# Substitutions in a minibinder against a ferredoxin-type protein

The target was a 4Fe-4S ferredoxin-type domain-containing protein from Acidobacteriota.

Target sequence: MAKHLDEPHDRGDFFKSLGTLMAGFVAMRVEDAVTGTGPSLLRPPGALDEFDFLLACTRCDKCIDACPQDSILKAGPQTALATGTPYILTRNMPCFLCTALPCITACPEGALVWPKRKVGEQVLDGPPAVKMGTARVKRRLCLTYEREGETSQPCTTCVDRCPYPGVAIRMAEAREGELAHPEVLADFCTGCGLCSFGCPTPEPAIVVDARE

Starting binder sequence: DMAEEFEEMYKKLSPEEQKAVEEVYSIMLEGYEKGGSHSFKIENLMKIIADKEKRRMIRLLLRHMLGKPPNN

Co-folded model of the target and the binder:
Amino acid sequence: MAKHLDEPHDRGDFFKSLGTLMAGFVAMRVEDAVTGTGPSLLRPPGALDEFDFLLACTRCDKCIDACPQDSILKAGPQTALATGTPYILTRNMPCFLCTALPCITACPEGALVWPKRKVGEQVLDGPPAVKMGTARVKRRLCLTYEREGETSQPCTTCVDRCPYPGVAIRMAEAREGELAHPEVLADFCTGCGLCSFGCPTPEPAIVVDARE
Amino acid sequence: DMAEEFEEMYKKLSPEEQKAVEEVYSIMLEGYEKGGSHSFKIENLMKIIADKEKRRMIRLLLRHMLGKPPNN
Repeated sequence: MAKHLDEPHDRGDFFKSLGTLMAGFVAMRVEDAVTGTGPSLLRPPGALDEFDFLLACTRCDKCIDACPQDSILKAGPQTALATGTPYILTRNMPCFLCTALPCITACPEGALVWPKRKVGEQVLDGPPAVKMGTARVKRRLCLTYEREGETSQPCTTCVDRCPYPGVAIRMAEAREGELAHPEVLADFCTGCGLCSFGCPTPEPAIVVDARE
Repeated sequence: DMAEEFEEMYKKLSPEEQKAVEEVYSIMLEGYEKGGSHSFKIENLMKIIADKEKRRMIRLLLRHMLGKPPNN
């Protein structure tokens, strides 16, 4: 029989037990991070840090319905505590960084908030301030690199698709005897996934790692 | 000592907030599945989230435990 909270002499036991329960709740996320096997869901723009997001989101689907590109999916039961929460698969449909960010304005609970952040001395506001994650180039798949007996090929698709070319991603200066390679400028990358969606390789050579 | 920190926080709460903390505790206690902290019943999470005060209290407890500043 669990102890009843209305018993005054058990208040010390209550706070000790509360601490244990809260530690277990946190450990579900920390254990996943330590093992490297935890779910990594790319959240819509403006999402709170994952723990706060999971608790603020009421799974109401309003952000999903508001997205004009139908980019936002609903997480299934295999995601445990994340079940029913919104996320994006960039190869299915990336975030288009709408000027109005209607997914944010649709959220009644503040689980998605208007983004504003500082990079060095620069203050970013709205779409440029989005930080869903960070793009990463897989050299083993990228056409601009030599790969398993295949000659490198010129390609600029990820830069061409990026809404902030030269700022969030650029073609790095070619080294002698090599083609120019795409280089992500992580501090300015929004994690929108337009680059990954457009990547010409069957398995995308540029992917978005969700924010930690 | 986390228990002491939670007690100090709890003492500063209104009676309505204190009741919400106690209800969150009960729902969490019932929510852990057999076999440990690896899984938590989604229905119990939704009970907490659906109630404004309970949602606010679990966010406060998590922020306190993680050392995060309140509400940004």

All structures and changes in binding described here were computed, and none was measured.

## 1. Glutamate in place of Met65

Carrying glutamate in place of Met65, the binder was predicted to bind worse than the starting design. In the binder's fourth helix, methionine had rested against target Met22, Ala23 and Val26. The variant could not be placed reliably, probably because a carboxylate suited this nonpolar patch poorly.

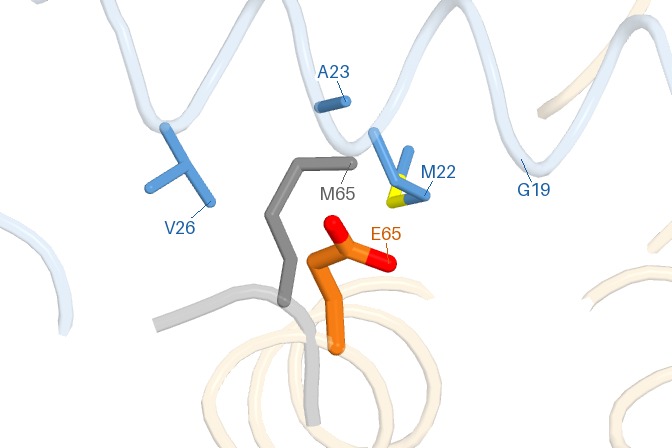
Glutamate (orange) in place of Met65 (gray), with target Gly19, Met22, Ala23 and Val26 (blue). Only one of the repeated predictions is pictured each time, with dashes for its possible hydrogen bonds; the text follows the consensus of the predictions, so the two can differ.

## 2. Tyrosine in place of His38

Due to tyrosine in place of His38, the modelled interaction was undermined. The histidine, in the third helix, had hydrogen-bonded to target Glu31. The longer tyrosine may have been unable to reproduce that geometry, although its own position remained uncertain.

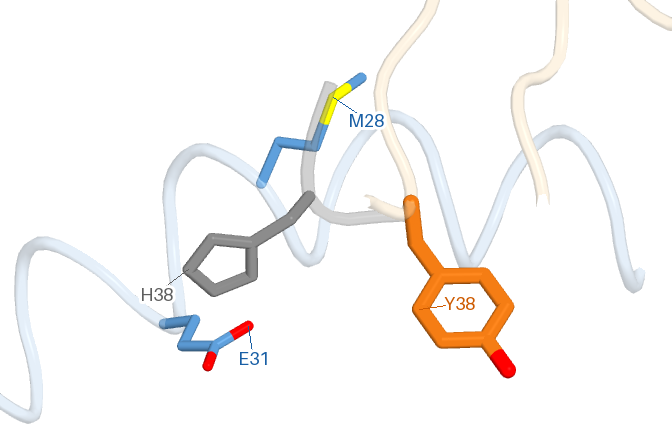
Tyrosine in place of His38, overlaid on the earlier pose, with target Met28 and Glu31.

## 3. Alanine in place of Asn44

Our model suggested that alanine in place of Asn44 enhanced recognition of the target. Neither residue made a steady contact in this comparison, but neighbours in the third helix gained some: Lys41 with target Met28, and Ile42 with target Ala80. Some packing on target Gly24 and Phe25 was lost. The benefit was probably indirect, perhaps reflecting alanine's preference for helices. This variant became the running best.

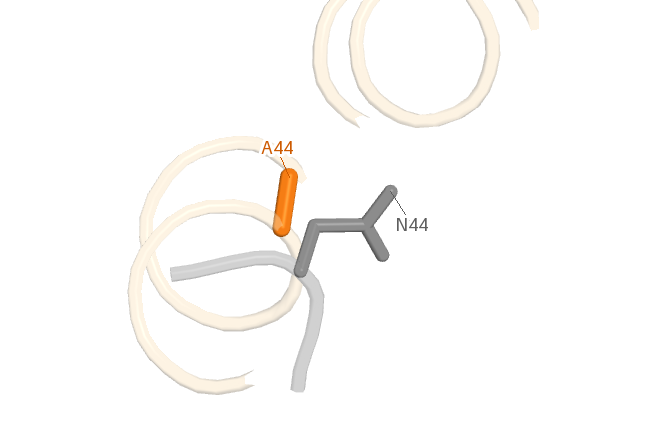
Alanine in place of Asn44, with no target residue near enough to be drawn.

## 4. Tyrosine in place of Leu62

For tyrosine in place of Leu62, the model expected binding to rise. From the fourth helix, leucine had touched target Met22, Phe25, Phe51 and Leu55. Tyrosine kept Phe51 and Leu55 and exchanged the others for Val26 and Asp52, while binder Met28 and Lys41 picked up target Phe25. A ring with a polar tip plausibly suited this boundary between hydrophobic and charged surface. The substitution was carried forward alongside Ala44.

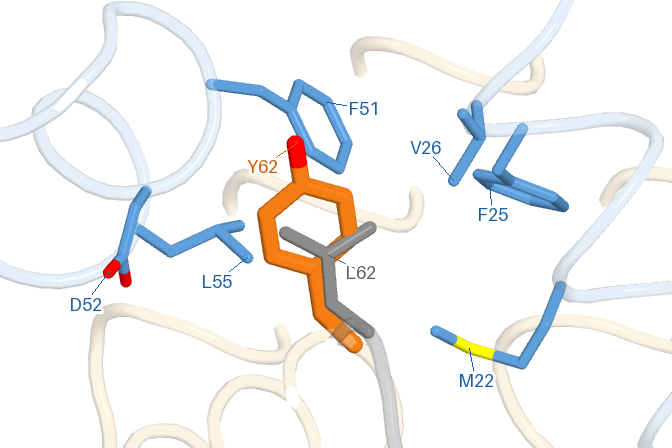
Tyrosine in place of Leu62, with target Met22, Phe25, Val26, Phe51, Asp52 and Leu55.

## 5. Lysine in place of Arg59

If lysine stood in place of the binder's Arg59, binding was predicted to be far poorer. Both fourth-helix side chains lay against target Leu55 and Ala56, but only arginine formed a salt bridge with target Asp52. Positive charge alone seemed insufficient, perhaps because the pairing needed arginine's reach and broad guanidinium group.

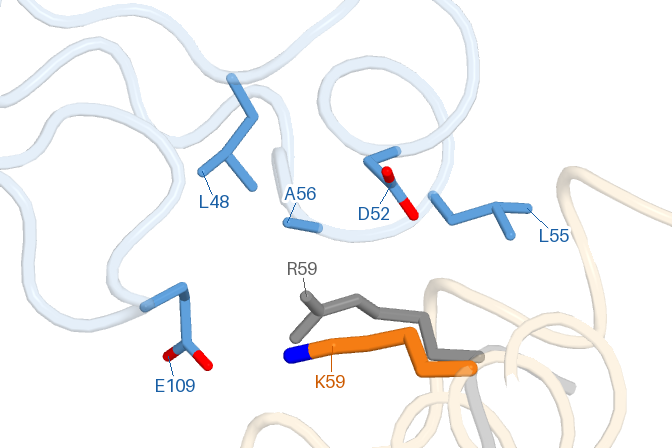
Lysine in place of Arg59, with target Asp52, Leu55 and Ala56.

## 6. Lysine in place of Leu45

Carrying lysine in place of Leu45, the binder was expected to bind far worse than the running best. Leucine had projected from the third helix into a hydrophobic cluster of target Phe25, Phe51 and Leu81. No dependable arrangement emerged with lysine, consistent with the cost of burying a charge.

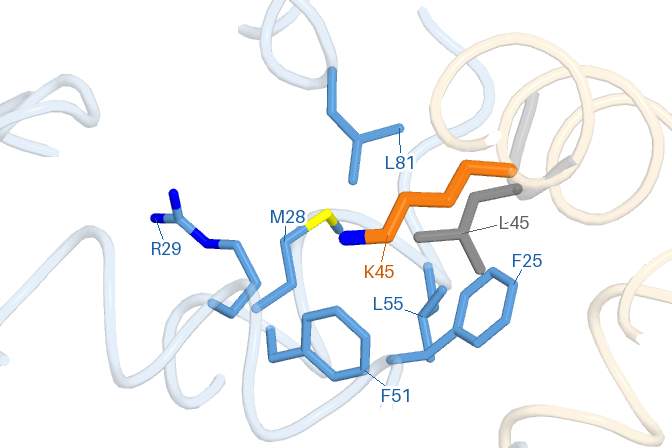
Lysine in place of Leu45, overlaid on the earlier pose, with target Phe25, Phe51 and Leu81.

## 7. Proline in place of Leu61

Due to proline in place of Leu61, the predicted interaction was severely undermined. Leucine had packed against target Leu18 and Met22, whereas the variant's placement was unresolved. Proline lacks a backbone amide hydrogen, so it may have distorted the fourth helix as well as removing that packing.

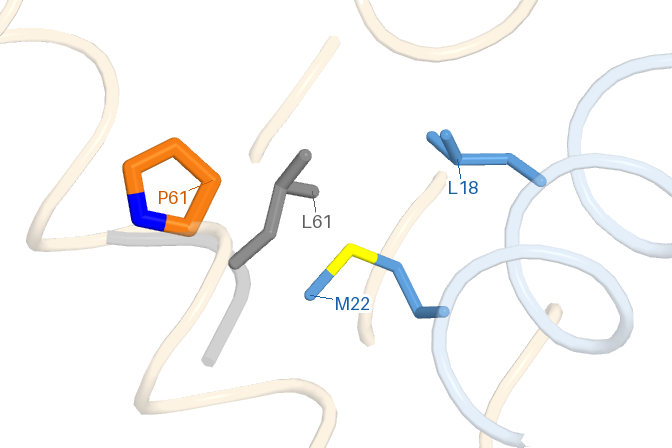
Proline in place of Leu61, overlaid on the earlier pose, with target Leu18 and Met22.

## 8. Asparagine in place of Phe6

Our model suggested that asparagine in place of Phe6 greatly hindered recognition of the target. The ring, in the first helix, had covered target Leu18, Gly19 and Met22, where glycine left room for a large partner. A small polar amide presumably could not fill that space, and the variant had no convincing bound position.

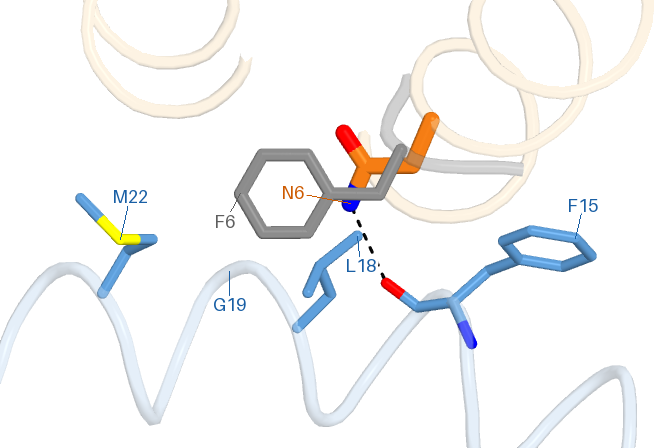
Asparagine in place of Phe6, with target Phe15, Leu18, Gly19 and Met22.

## 9. Aspartate in place of Arg55

For aspartate in place of Arg55, the model expected binding to fall steeply. This fourth-helix arginine had formed a salt bridge with target Glu109 and leaned on target Leu55 and Thr58. The new contacts could not be established, but a short acidic side chain would probably lose the packing and repel the glutamate.

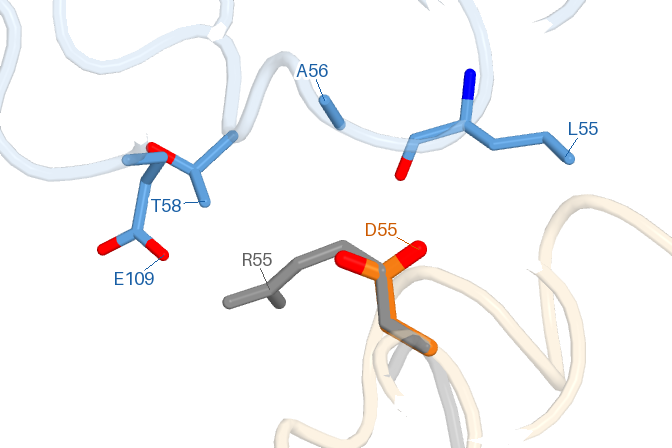
Aspartate in place of Arg55, overlaid on the earlier pose, with target Leu55, Thr58 and Glu109.

## 10. Glutamine in place of Leu45

If glutamine stood in place of Leu45, computed binding was far poorer. Leucine's fit against target Phe25, Phe51 and Leu81 gave way to an ill-defined complex. Because glutamine is neutral, the result suggested that this cluster disfavoured polar groups even without lysine's charge.

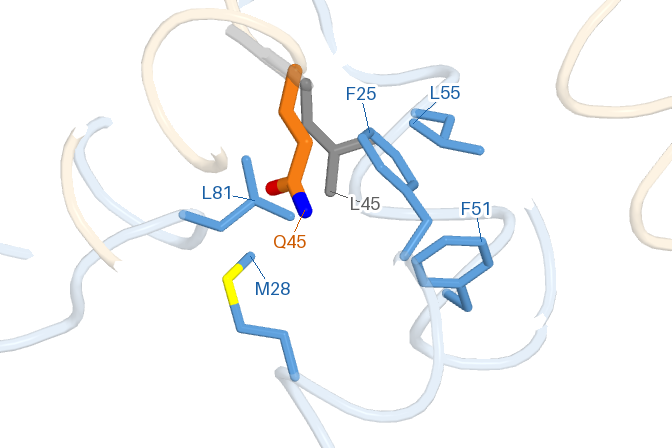
Glutamine in place of Leu45, with target Phe25, Phe51 and Leu81.

## 11. Phenylalanine in place of Ile49

Carrying phenylalanine in place of Ile49, the binder was predicted to bind far worse than the running best. Isoleucine, in the third helix, had touched target Leu55, and the ring also reached target Leu54 and Leu81. However, binder Leu45 lost its contact with target Phe51. The added bulk may have disturbed more valuable packing one helical turn away.

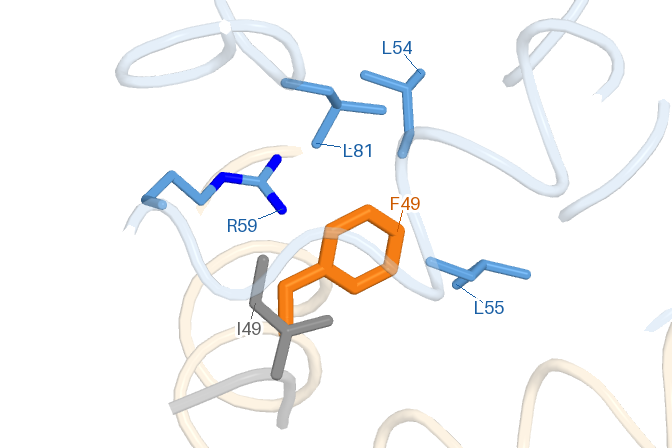
Phenylalanine in place of Ile49, with target Leu54, Leu55, Arg59 and Leu81.

## 12. Methionine in place of Arg59

Due to methionine in place of the binder's Arg59, the modelled interaction was undermined. Methionine touched target Asp52 and Leu55, but gave up the salt bridge and the contact with target Ala56. Packing by binder Lys41, Ile42 and Ala44 also diminished. The missing salt bridge was a plausible cause shared with lysine, although the contacts did not establish why lysine fared worse.

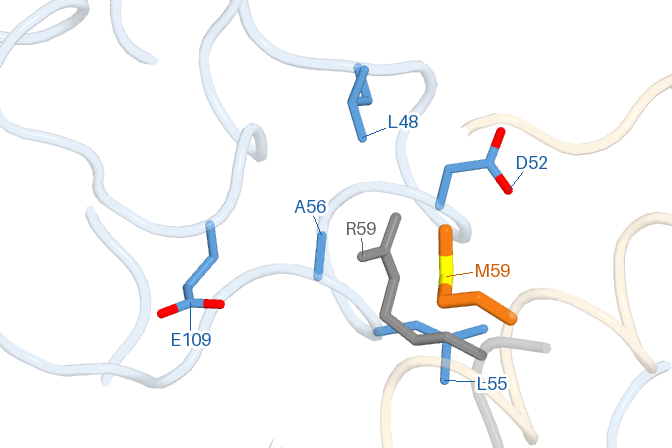
Methionine in place of Arg59, with target Asp52, Leu55 and Ala56.

## 13. Alanine in place of Tyr32

Our model suggested that alanine in place of Tyr32 enhanced recognition of the target. Tyrosine, in the second helix, had rested on target Leu21, whereas alanine only grazed target Leu21 and Phe25. Meanwhile, binder His38 gained contact with target Glu31. Removing the ring may have let neighbouring residues settle, since the local contacts alone did not explain the gain. Ala32 joined Ala44 and Tyr62 in the running best.

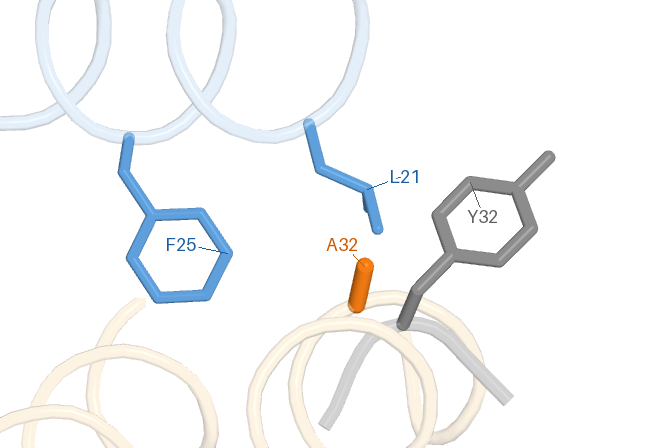
Alanine in place of Tyr32, with target Leu21 and Phe25.

## 14. Tyrosine in place of Leu61

For tyrosine in place of Leu61, the model expected binding to fall sharply. Leucine had fitted against target Leu18 and Met22, but no trustworthy placement was found with tyrosine. Either the ring's bulk or the burial of its hydroxyl could have been responsible.

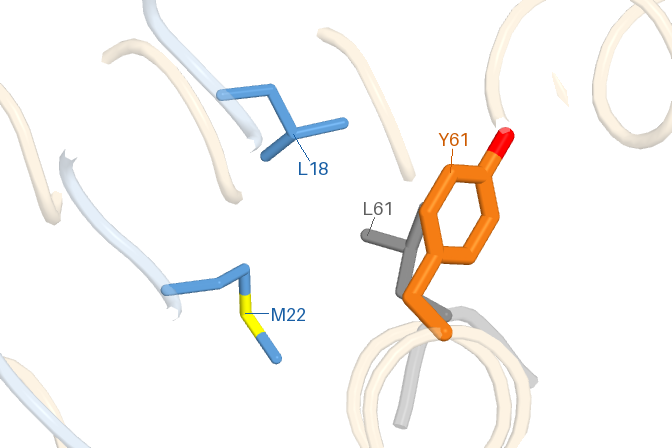
Tyrosine in place of Leu61, with target Leu18 and Met22.

## 15. Phenylalanine in place of Leu61

If phenylalanine stood in place of Leu61, binding was expected to be much poorer. The ring kept contact with target Leu18 but lost Met22, and binder Met65 parted from target Ala23 and Val26. A new contact between binder Arg63 and target Asp52 did not compensate. With proline and tyrosine also disfavoured, the position appeared to need leucine's shape as well as its hydrophobicity.

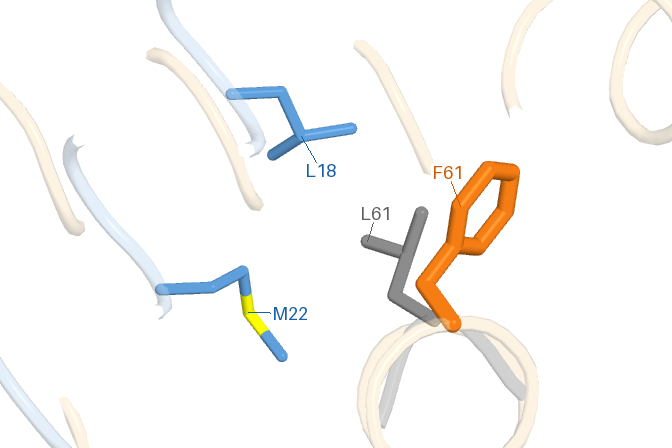
Phenylalanine in place of Leu61, with target Leu18 and Met22.

## 16. Arginine in place of Leu45

Carrying arginine in place of Leu45, the binder was predicted to bind far worse than the running best. No reliable arrangement replaced leucine's packing on target Phe25, Phe51 and Leu81. As with lysine and glutamine, the likely cause was a polar group in a hydrophobic site.

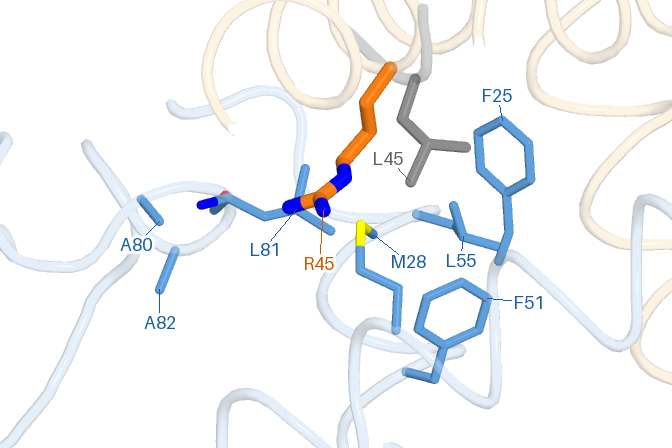
Arginine in place of Leu45, overlaid on the earlier pose, with target Phe25, Phe51 and Leu81.

## The best design and the target's preferences

The best design overall was variant 13, with alanine in place of both Tyr32 and Asn44, and tyrosine in place of Leu62. Its interface was modelled with confidence, and its predicted binding was far better than that of the starting design.

Final binder sequence: DMAEEFEEMYKKLSPEEQKAVEEVYSIMLEGAEKGGSHSFKIEALMKIIADKEKRRMIRLLYRHMLGKPPNN

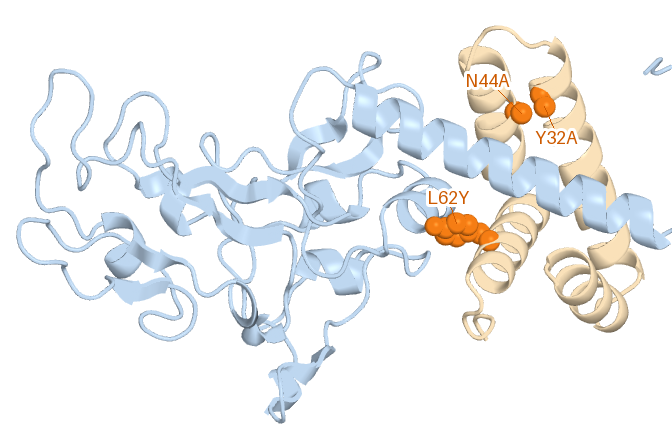
The final complex, with the target pale blue, the binder pale orange and the substituted side chains as orange spheres.

The predictions favoured closely fitted nonpolar side chains at the core: an aromatic ring at binder position 6, leucine at 61 and methionine at 65 along the target surface from Leu18 to Val26, with leucine at 45 and isoleucine at 49 against target Phe25, Phe51, Leu55 and Leu81. Around these, they favoured arginines at binder positions 55 and 59 to pair with target Glu109 and Asp52, histidine at 38 near target Glu31 and Asp32, tyrosine at 62, and alanine at 32 and 44. They weighed against polar groups in the hydrophobic patches, aromatic bulk at 49 or 61, proline at 61, and loss of either of those salt bridges.